# Redesigning a Minibinder Against a Capsid Protein, One Step at a Time

The target is a capsid protein, and the chain used here may be only one domain of it.

Target sequence: MDEPKILPEWRQAVRDFLQEGFKAGDVISKAWLEEHFEIRALDEDEQMTAAEYQERQFKWLQCIDSFRAELLEEHQIYLANVHGTGYRLVPPGDQTAVAQDRFEAQVRKAYKQTDKTLRNVRLAELTDDERRKNVDAIAKLSMLRGMHKGLLE

Starting binder sequence: SKELLEKLLRQLEGLLAIPDAPDAKKFARRILKMVEENELDSQQLADMIDVAEEYIAFIKKNS

The two are predicted to dock like this:
């Protein structure tokens, strides 16, 4: 006699989520997710050891990561962290902009850091060829940065 | 995500520096291992920052 397979907590939470009928723009509370991941509640009168608390938190990280990935990959639902609150269902119409904004922020920071490094080389310790490569790299970075900025406008 | 990674690493360095706190060091090392072994996106880093902040609050409440 075959026994039915019990779904992992986060897979059942995906099914519960889909049945709940959350709409684009909604924020799913962390409390809802903790309940559906079957994560131990923090009782005001109950003292949890540091080891127990750590395992609770790592279970949370595992569950939320898997839950988010399944929703995106299998159901085309993108969740974004709302610090201290929960996760927002990003409307499909906003999803491209959210992804682009994250890319642009990363790229802008990378340009700043690379520029700083290129402009702080001890030029006196370079060969003529190395100095030429440094100047060329600075010019190329400035051009790419300018082209990138133009695309954003 | 590099800015988030830097924030997370600063939190973990603080935990590793606490004298006579083996649980805090264990937590920090486990997060560092996850960061080293995985290509984490900004969402995953944000989650880890939240968890690290909660752990720091837990230590303060129970010390």
């Amino acid at each position: 006699m075959d026994e039915p397979k019990i779904l992992p907590e986060w897979r059942q939470a995906v099914r519960d989520f889909l049945q709940e009928g959350f709409k684009a723009g909604d924020v799913i509370s962390k409390a809802w997710l903790e309940e559906h991941f079957e994560i131990r509640a923090l009782d005001e009168d109950e003292q949890m050891t540091a080891a127990e608390y750590q395992e609770r938190q790592f279970k949370w990280l595992q569950c939320i990561d898997s839950f988010r990935a399944e929703l995106l990959e299998e159901h085309q639902i993108y969740l974004a962290n709302v610090h201290g609150t929960g996760y927002r269902l990003v409307p499909p119409g906003d999803q491209t902009a959210v992804a682009q904004d994250r890319f642009e922020a990363q790229v802008r920071k990378a340009y700043k850091q690379t520029d700083k490094t290129l402009r702080n080389v001890r030029l006196a310790e370079l060969t003529d060829d190395e100095r030429r490569k440094n100047v060329d790299a600075i010019a190329k970075l400035s051009m790419l940065r300018g082209m990138h900025k133009g695309l954003l406008e | 995500s590099k800015e988030l990674l830097e924030k997370l690493l600063r939190q973990l360095e603080g935990l590793l520096a606490i004298p006579d706190a083996p649980d805090a060091k264990k937590f920090a090392r486990r997060i560092l291992k996850m960061v080293e072994e995985n290509e984490l996106d900004s969402q995953q880093l944000a989650d880890m920052i939240d968890v690290a902040e909660e752990y720091i609050a837990f230590i303060k409440k129970n010390s």

Every structure and every outcome below was computed by a structure prediction model; no assay measured any of the binding.

## 1. Glu6 to Arg

The first design carried the mutation Glu6 to Arg, in helix 1 of the binder. In simulations of the complex with the target, this variant was predicted to bind about as favorably as the template, here the starting binder, which was therefore kept. Glu6 had no lasting contact with the target, and neither did Arg6. Reversing a charge probably mattered little where the side chain had no steady partner.

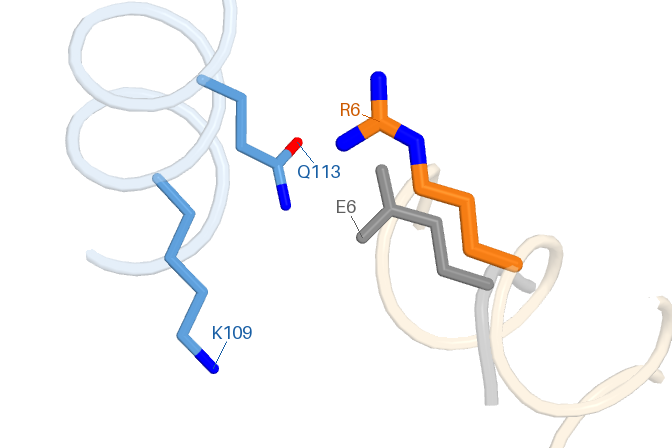
Glu6 to Arg in close-up, with the old side chain in gray, the new one in orange, and target residues Lys109 and Gln113 in blue. Throughout, dashed lines are the polar contacts of just the one model drawn; the description keeps to bonds found in a majority of the models.

## 2. Glu13 to Asp with Ile31 to Met

Two mutations came together: Glu13 to Asp in helix 1 and Ile31 to Met in helix 2. On the matter of this pair, predicted binding improved, and the double mutant became the new template. Residue 13 touched nothing on the target before or after. Residue 31 lay against the target's Phe58 both as Ile and as Met. Flexible, nonpolar Met may have suited that aromatic surface better, but the two mutations were never separated, so neither can claim the gain.

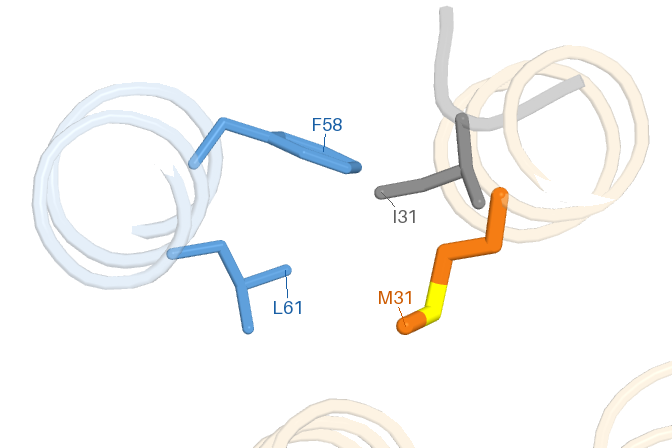
Ile31 to Met in close-up, with target residues Phe58 and Leu61.

## 3. Lys26 to Ser

Next, Lys26 in helix 2 was changed to Ser, swapping a long, charged side chain for a small polar one. With Lys26 to Ser, the modelled hold of the binder on the target tightened, and Ser26 was carried forward into the template. Both side chains made only glancing contact with the target's Gln54. The listed contacts therefore do not explain the improvement.

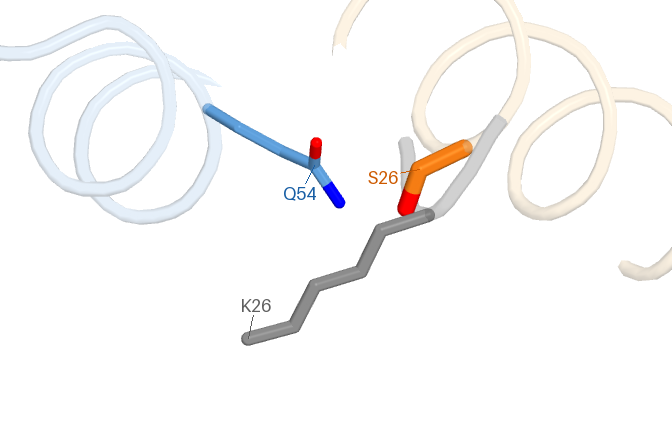
Lys26 to Ser in close-up, with target residue Gln54.

## 4. Glu36 to Lys

This design changed Glu36, also in helix 2, to Lys. In the event of Glu36 to Lys, affinity for the target would probably stay put, according to the model, and the template was left unchanged. Neither side chain settled against the target. As at position 6, a reversed charge with no steady partner seems to have had little to act on.

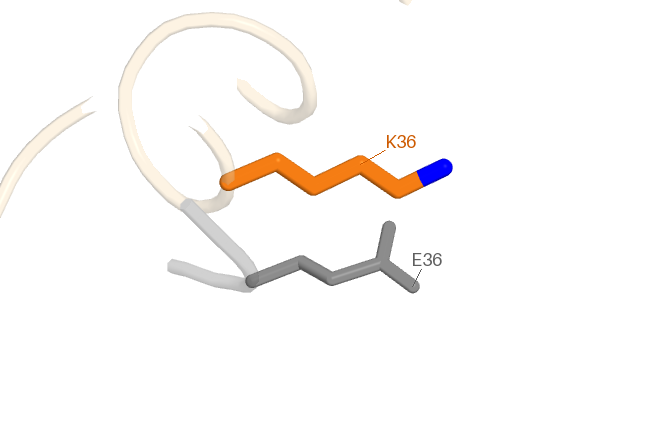
Glu36 to Lys in close-up, where no target residue is close enough to be drawn.

## 5. Glu53 to Tyr

Here Glu53 in helix 3 became Tyr, trading an acid for a bulky aromatic. Per the run, the mutation appeared to be neutral for predicted binding, so the template kept its Glu. Glu53 had hydrogen-bonded to the target's His83, whereas Tyr53 made no lasting contact. That hydrogen bond was probably worth little to the complex, since losing it cost nothing noticeable.

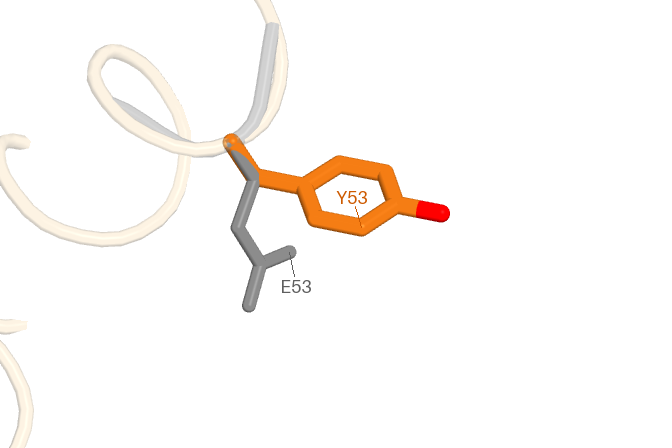
Glu53 to Tyr in close-up, with the old binder laid onto the new pose and no target residue close enough to be drawn.

## 6. Asp50 to His

Asp50, another helix 3 residue, was changed to His. In simulations of the complex with the target, the Asp50 to His variant was predicted to bind less favorably than the template, which stayed in place. Asp50 had hydrogen-bonded to the target's Asn81 and His83; His50 gave up both and hydrogen-bonded to Lys30 instead. Nearby, the binder's Ala46 also lost its packing on Asn81. New contacts to the target's Gln54, from Ser26 and Tyr55, did not make up the difference. The likeliest reason is that the larger His could not replace the small acid's two polar partners.

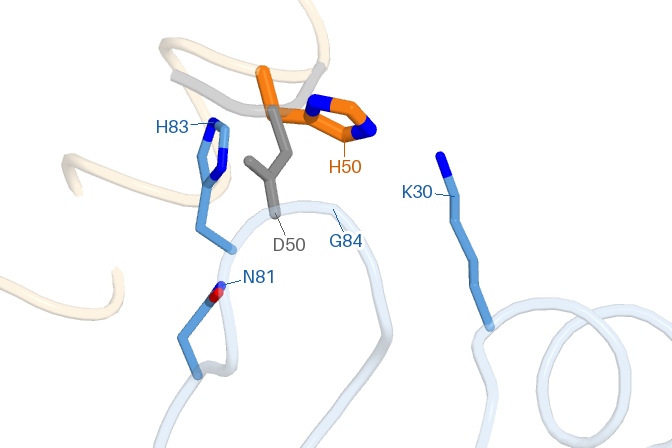
Asp50 to His in close-up, with target residues Lys30, Asn81, His83 and Gly84.

## 7. Glu39 to Lys

The mutation here was Glu39 to Lys, in the loop between helices 2 and 3. On the matter of Glu39 to Lys, predicted binding suffered, and the template was retained. Glu39 had only brushed the target's Lys109 and Gln113, and Lys39 held no steady contact at all. Placing a positive charge near the target's own Lys109 was probably unfavorable. Elsewhere, the binder's Gln44 gained packing on Asp65, without rescuing the design.

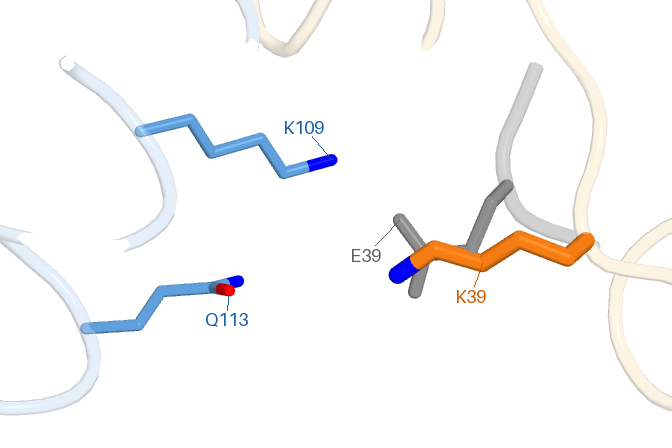
Glu39 to Lys in close-up, with target residues Lys109 and Gln113.

## 8. Phe27 to Thr with Phe58 to Met

Two aromatic residues of the binder were replaced at once: Phe27 in helix 2 by Thr, and Phe58 in helix 3 by Met. With this pair, the modelled hold of the binder on the target loosened greatly, and the template was kept. Phe27 had packed on the target's Gln54 and Phe58; Thr27 still packed on Phe58 and hydrogen-bonded to Gln54. The binder's own Phe58 had packed on the target's Ala50 and Tyr53, while Met58 reached only Tyr53. Lost aromatic surface is a plausible cause, but this design cannot say which replacement did the harm.

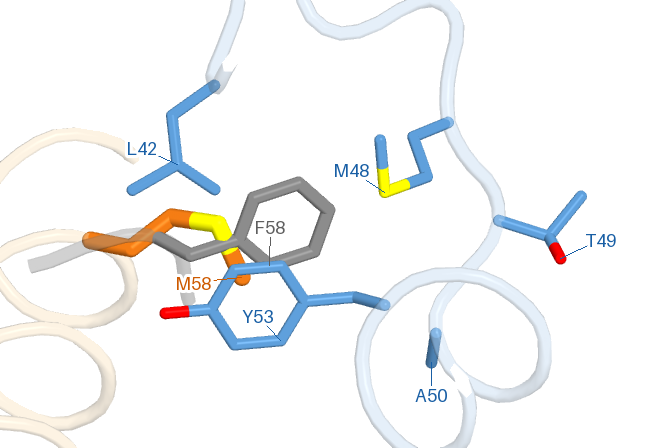
Phe58 to Met in close-up, with target residues Leu42, Met48, Thr49, Ala50 and Tyr53.

## 9. Met48 to Arg

Met48, in helix 3 of the binder, was changed to Arg. In the event of Met48 to Arg, affinity for the target would probably increase, by the model's reckoning, and Arg48 joined the template. Met48 had packed on the target's Leu61. Arg48 kept that packing and added a salt bridge with Asp65, which likely accounts for the gain. There were trade-offs: Gln43 and Gln44 of the binder each lost a hydrogen bond, and the binder's Asp47 now sat close to the like-charged Asp65.

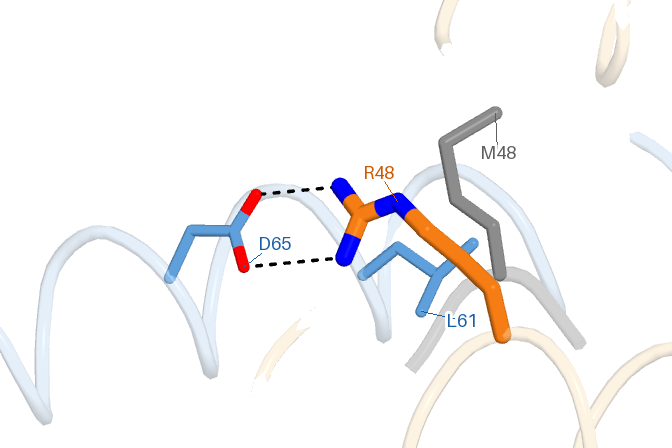
Met48 to Arg in close-up, with target residues Leu61 and Asp65.

## 10. Arg48 to Lys

The same position was then changed from Arg to Lys, keeping the positive charge. Per the run, Arg48 to Lys appeared to compromise predicted binding, and Arg48 remained in the template. Lys48 still packed on the target's Leu61 but made no salt bridge with Asp65. Two neighbors also lost contacts: Ser42 its hydrogen bond to Asp101, and Gln43 its packing on Tyr78. The missing salt bridge is the simplest explanation, and it suggests that positive charge alone was not enough here.

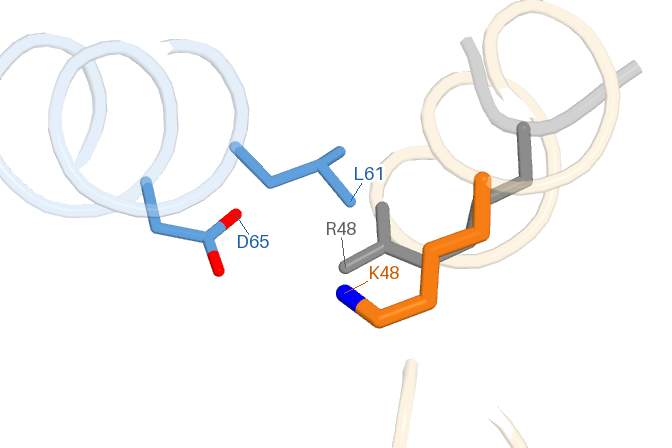
Arg48 to Lys in close-up, with target residues Leu61 and Asp65.

## 11. Arg30 to Leu

In helix 2, Arg30 was changed to Leu, exchanging a charged side chain for a nonpolar one. In simulations of the complex with the target, the Arg30 to Leu variant was predicted to bind about as favorably as the template, which was not replaced. Arg30 had formed a salt bridge with the target's Glu55 and packed on Phe58. Leu30 lost the first and kept the second. Nonpolar packing on Phe58 may have offset the lost charge pair.

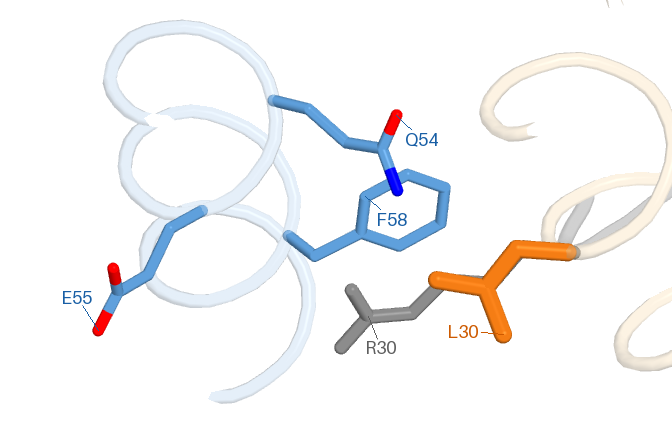
Arg30 to Leu in close-up, with target residues Gln54, Glu55 and Phe58.

## 12. Arg48 to Phe

Position 48 was revisited, this time with Arg changed to Phe. On the matter of Arg48 to Phe, predicted binding suffered, and the template held on to Arg48. Phe48 packed on the target's Leu61 but, being uncharged, could not pair with Asp65. The binder's Gln44 picked up a hydrogen bond to Asp65, yet Met31 lost its packing on Leu61. Nonpolar contact alone seems to have been a poor substitute for contact plus a salt bridge.

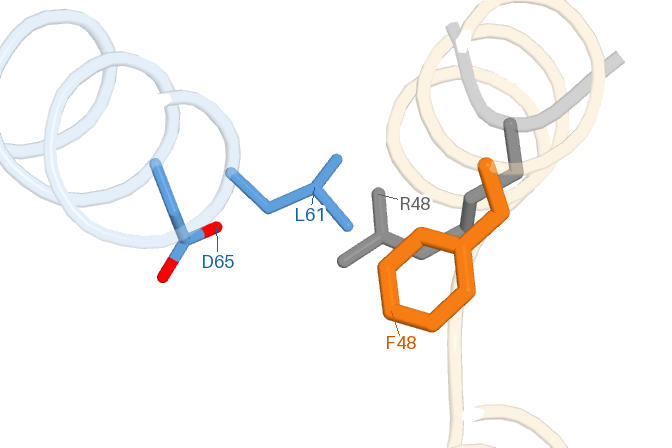
Arg48 to Phe in close-up, with target residues Leu61 and Asp65.

## 13. Glu54 to Phe

This design changed Glu54 in helix 3 to Phe. With Glu54 to Phe, the modelled hold of the binder on the target loosened greatly, and the template stood. Glu54 had formed a salt bridge with the target's Lys30 and a hydrogen bond to Gln57. Phe54 lost both, packing on Leu42 instead, with a hydrogen bond from its backbone to Tyr53. The binder's Glu3 gained a salt bridge with Lys109, to no evident benefit. An uncharged aromatic probably could not satisfy the polar partners that the acid had served.

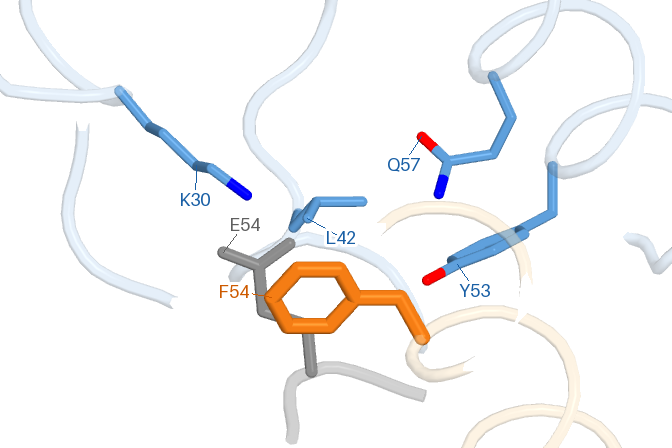
Glu54 to Phe in close-up, with target residues Lys30, Leu42, Tyr53 and Gln57.

## 14. Glu39 to Asp

Back in the loop, Glu39 was shortened to Asp. In the event of Glu39 to Asp, affinity for the target would probably stay put, the model suggested, and the template did not change. In this template, Glu39 packed on the target's Ala105, Arg108 and Lys109 and formed a salt bridge with Arg108. Asp39 merely grazed Gln106. Keeping a negative charge near these basic residues may have mattered more than the exact contacts, which would also fit the poor showing of Lys39.

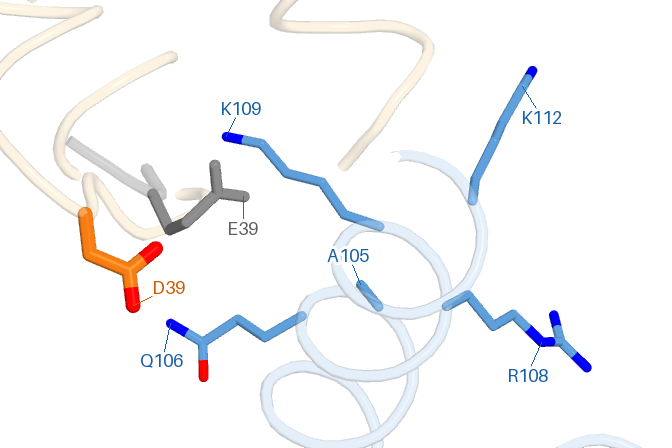
Glu39 to Asp in close-up, with target residues Ala105, Gln106, Arg108, Lys109 and Lys112.

## 15. Asp41 to Val

Asp41, in the same loop, was changed to Val. Per the run, Asp41 to Val appeared to be neutral for predicted binding, and Asp41 stayed in the template. Asp41 had sat near the like-charged Asp101 of the target; Val41 packed on Asp101 and Arg102. Removing a repulsion and adding contact might have been expected to help, and the contacts do not show why it did not.

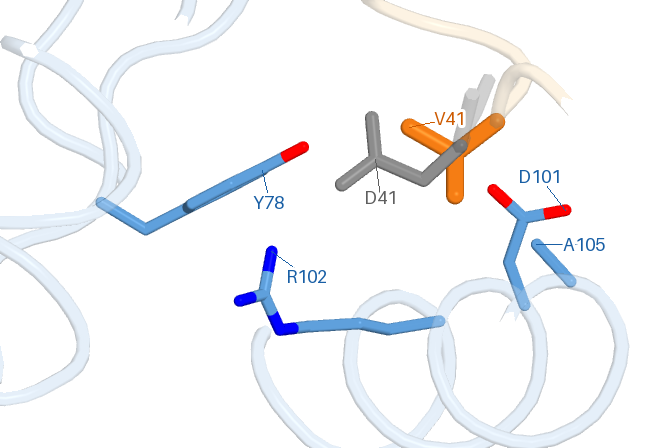
Asp41 to Val in close-up, with target residues Tyr78, Asp101, Arg102 and Ala105.

## 16. Phe27 to Ala

Phe27 in helix 2 was changed again, this time alone and to Ala. In simulations of the complex with the target, the Phe27 to Ala variant was predicted to bind about as favorably as the template, which was kept. Phe27 had packed on the target's Gln54 and Phe58, with a backbone hydrogen bond to Gln54; Ala27 packed only on Gln54. New contacts from Arg30 and Tyr55 to Gln54 may have compensated. The result hints that Phe58 to Met did much of the damage in the eighth design, though Thr is not Ala and the template had since changed.

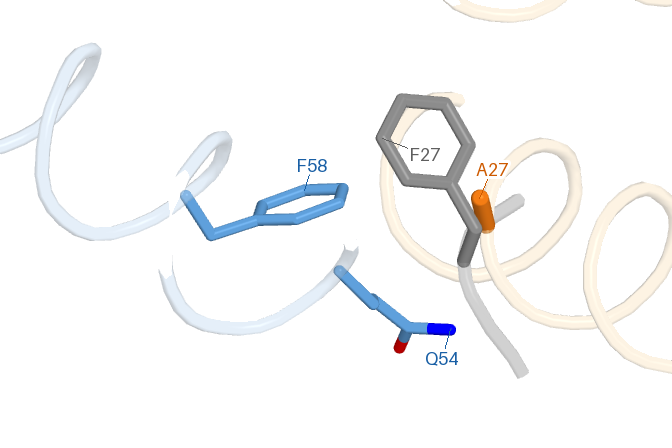
Phe27 to Ala in close-up, with target residues Gln54 and Phe58.

## 17. Tyr55 to Trp

Near the end of helix 3, Tyr55 was changed to the larger aromatic Trp. On the matter of Tyr55 to Trp, predicted binding was essentially unaffected, and Tyr55 was retained. Tyr55 packed on the target's Tyr53, while Trp55 covered Ala50 and Gln54 as well. More contact brought no visible gain, perhaps because the smaller aromatic already did the essential work.

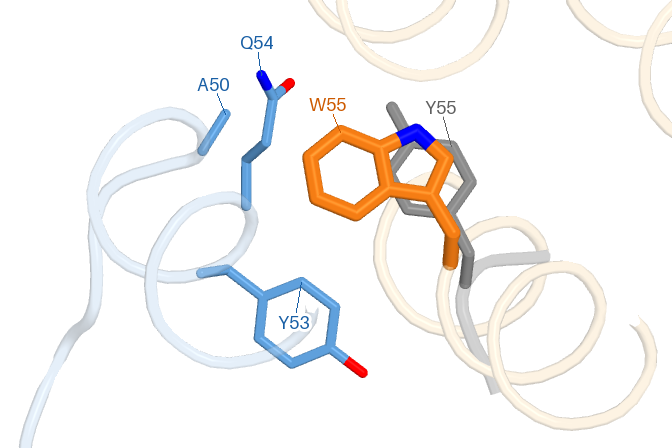
Tyr55 to Trp in close-up, with target residues Ala50, Tyr53 and Gln54.

## 18. Glu39 to Lys with Gln43 to Ala

This design paired Glu39 to Lys in the loop with Gln43 to Ala in helix 3. With both mutations, the modelled hold of the binder on the target loosened, and the template survived. Lys39 lost the packing and salt bridge that Glu39 had made. Gln43 had packed on the target's Tyr78 and Ala80 and hydrogen-bonded to the backbone of Asn81; small, nonpolar Ala43 only skimmed Arg68. Because Glu39 to Lys had already done poorly alone, the share owed to Gln43 to Ala remains unknown.

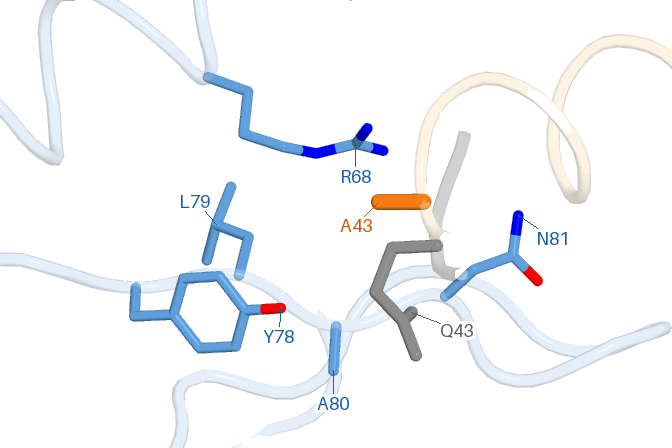
Gln43 to Ala in close-up, with target residues Arg68, Tyr78, Leu79, Ala80 and Asn81.

## The best design overall

The best design was the template left standing after Met48 to Arg. It differs from the starting binder by Glu13 to Asp, Lys26 to Ser, Ile31 to Met and Met48 to Arg, and it was predicted to bind far better.

Final binder sequence: SKELLEKLLRQLDGLLAIPDAPDAKSFARRMLKMVEENELDSQQLADRIDVAEEYIAFIKKNS

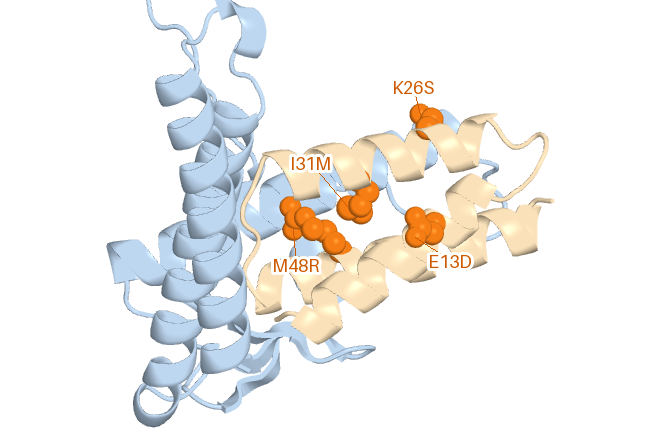
The whole final complex, with the target in pale blue, the binder in pale orange, and the side chains that differ from the start as orange spheres.

## What this target wants from a binder

The predictions favor a binder whose helix 3 matches the target's charges and polar groups. Position 48 gave the clearest lesson: Arg, which packed on Leu61 and paired with Asp65, outdid Met, Lys and Phe. Position 54 favored an acid facing Lys30 and Gln57 over Phe, and position 50 favored Asp, near Asn81 and His83, over His. Asp47, which bridges to Arg68, looks important in the model but was never tested.

Around the target's Phe58, helix 2 seems to want nonpolar contact. Met31 supplies it, though its benefit was never separated from that of Asp13. Position 30 accepted Arg or Leu, and position 27 accepted Phe or Ala. At position 58 of the binder, an aromatic is the cautious choice, since its loss was tested only alongside another mutation. Position 55 took either Tyr or Trp.

In the loop, position 39 favored an acid, Glu or Asp, and Lys is best avoided close to Arg108 and Lys109. Keeping Gln43 is prudent but unproven. Ser26 was favored over Lys for reasons the contacts do not reveal. Positions 6 and 36, with no steady side-chain contacts, tolerated a reversed charge, so they offer little leverage on predicted binding.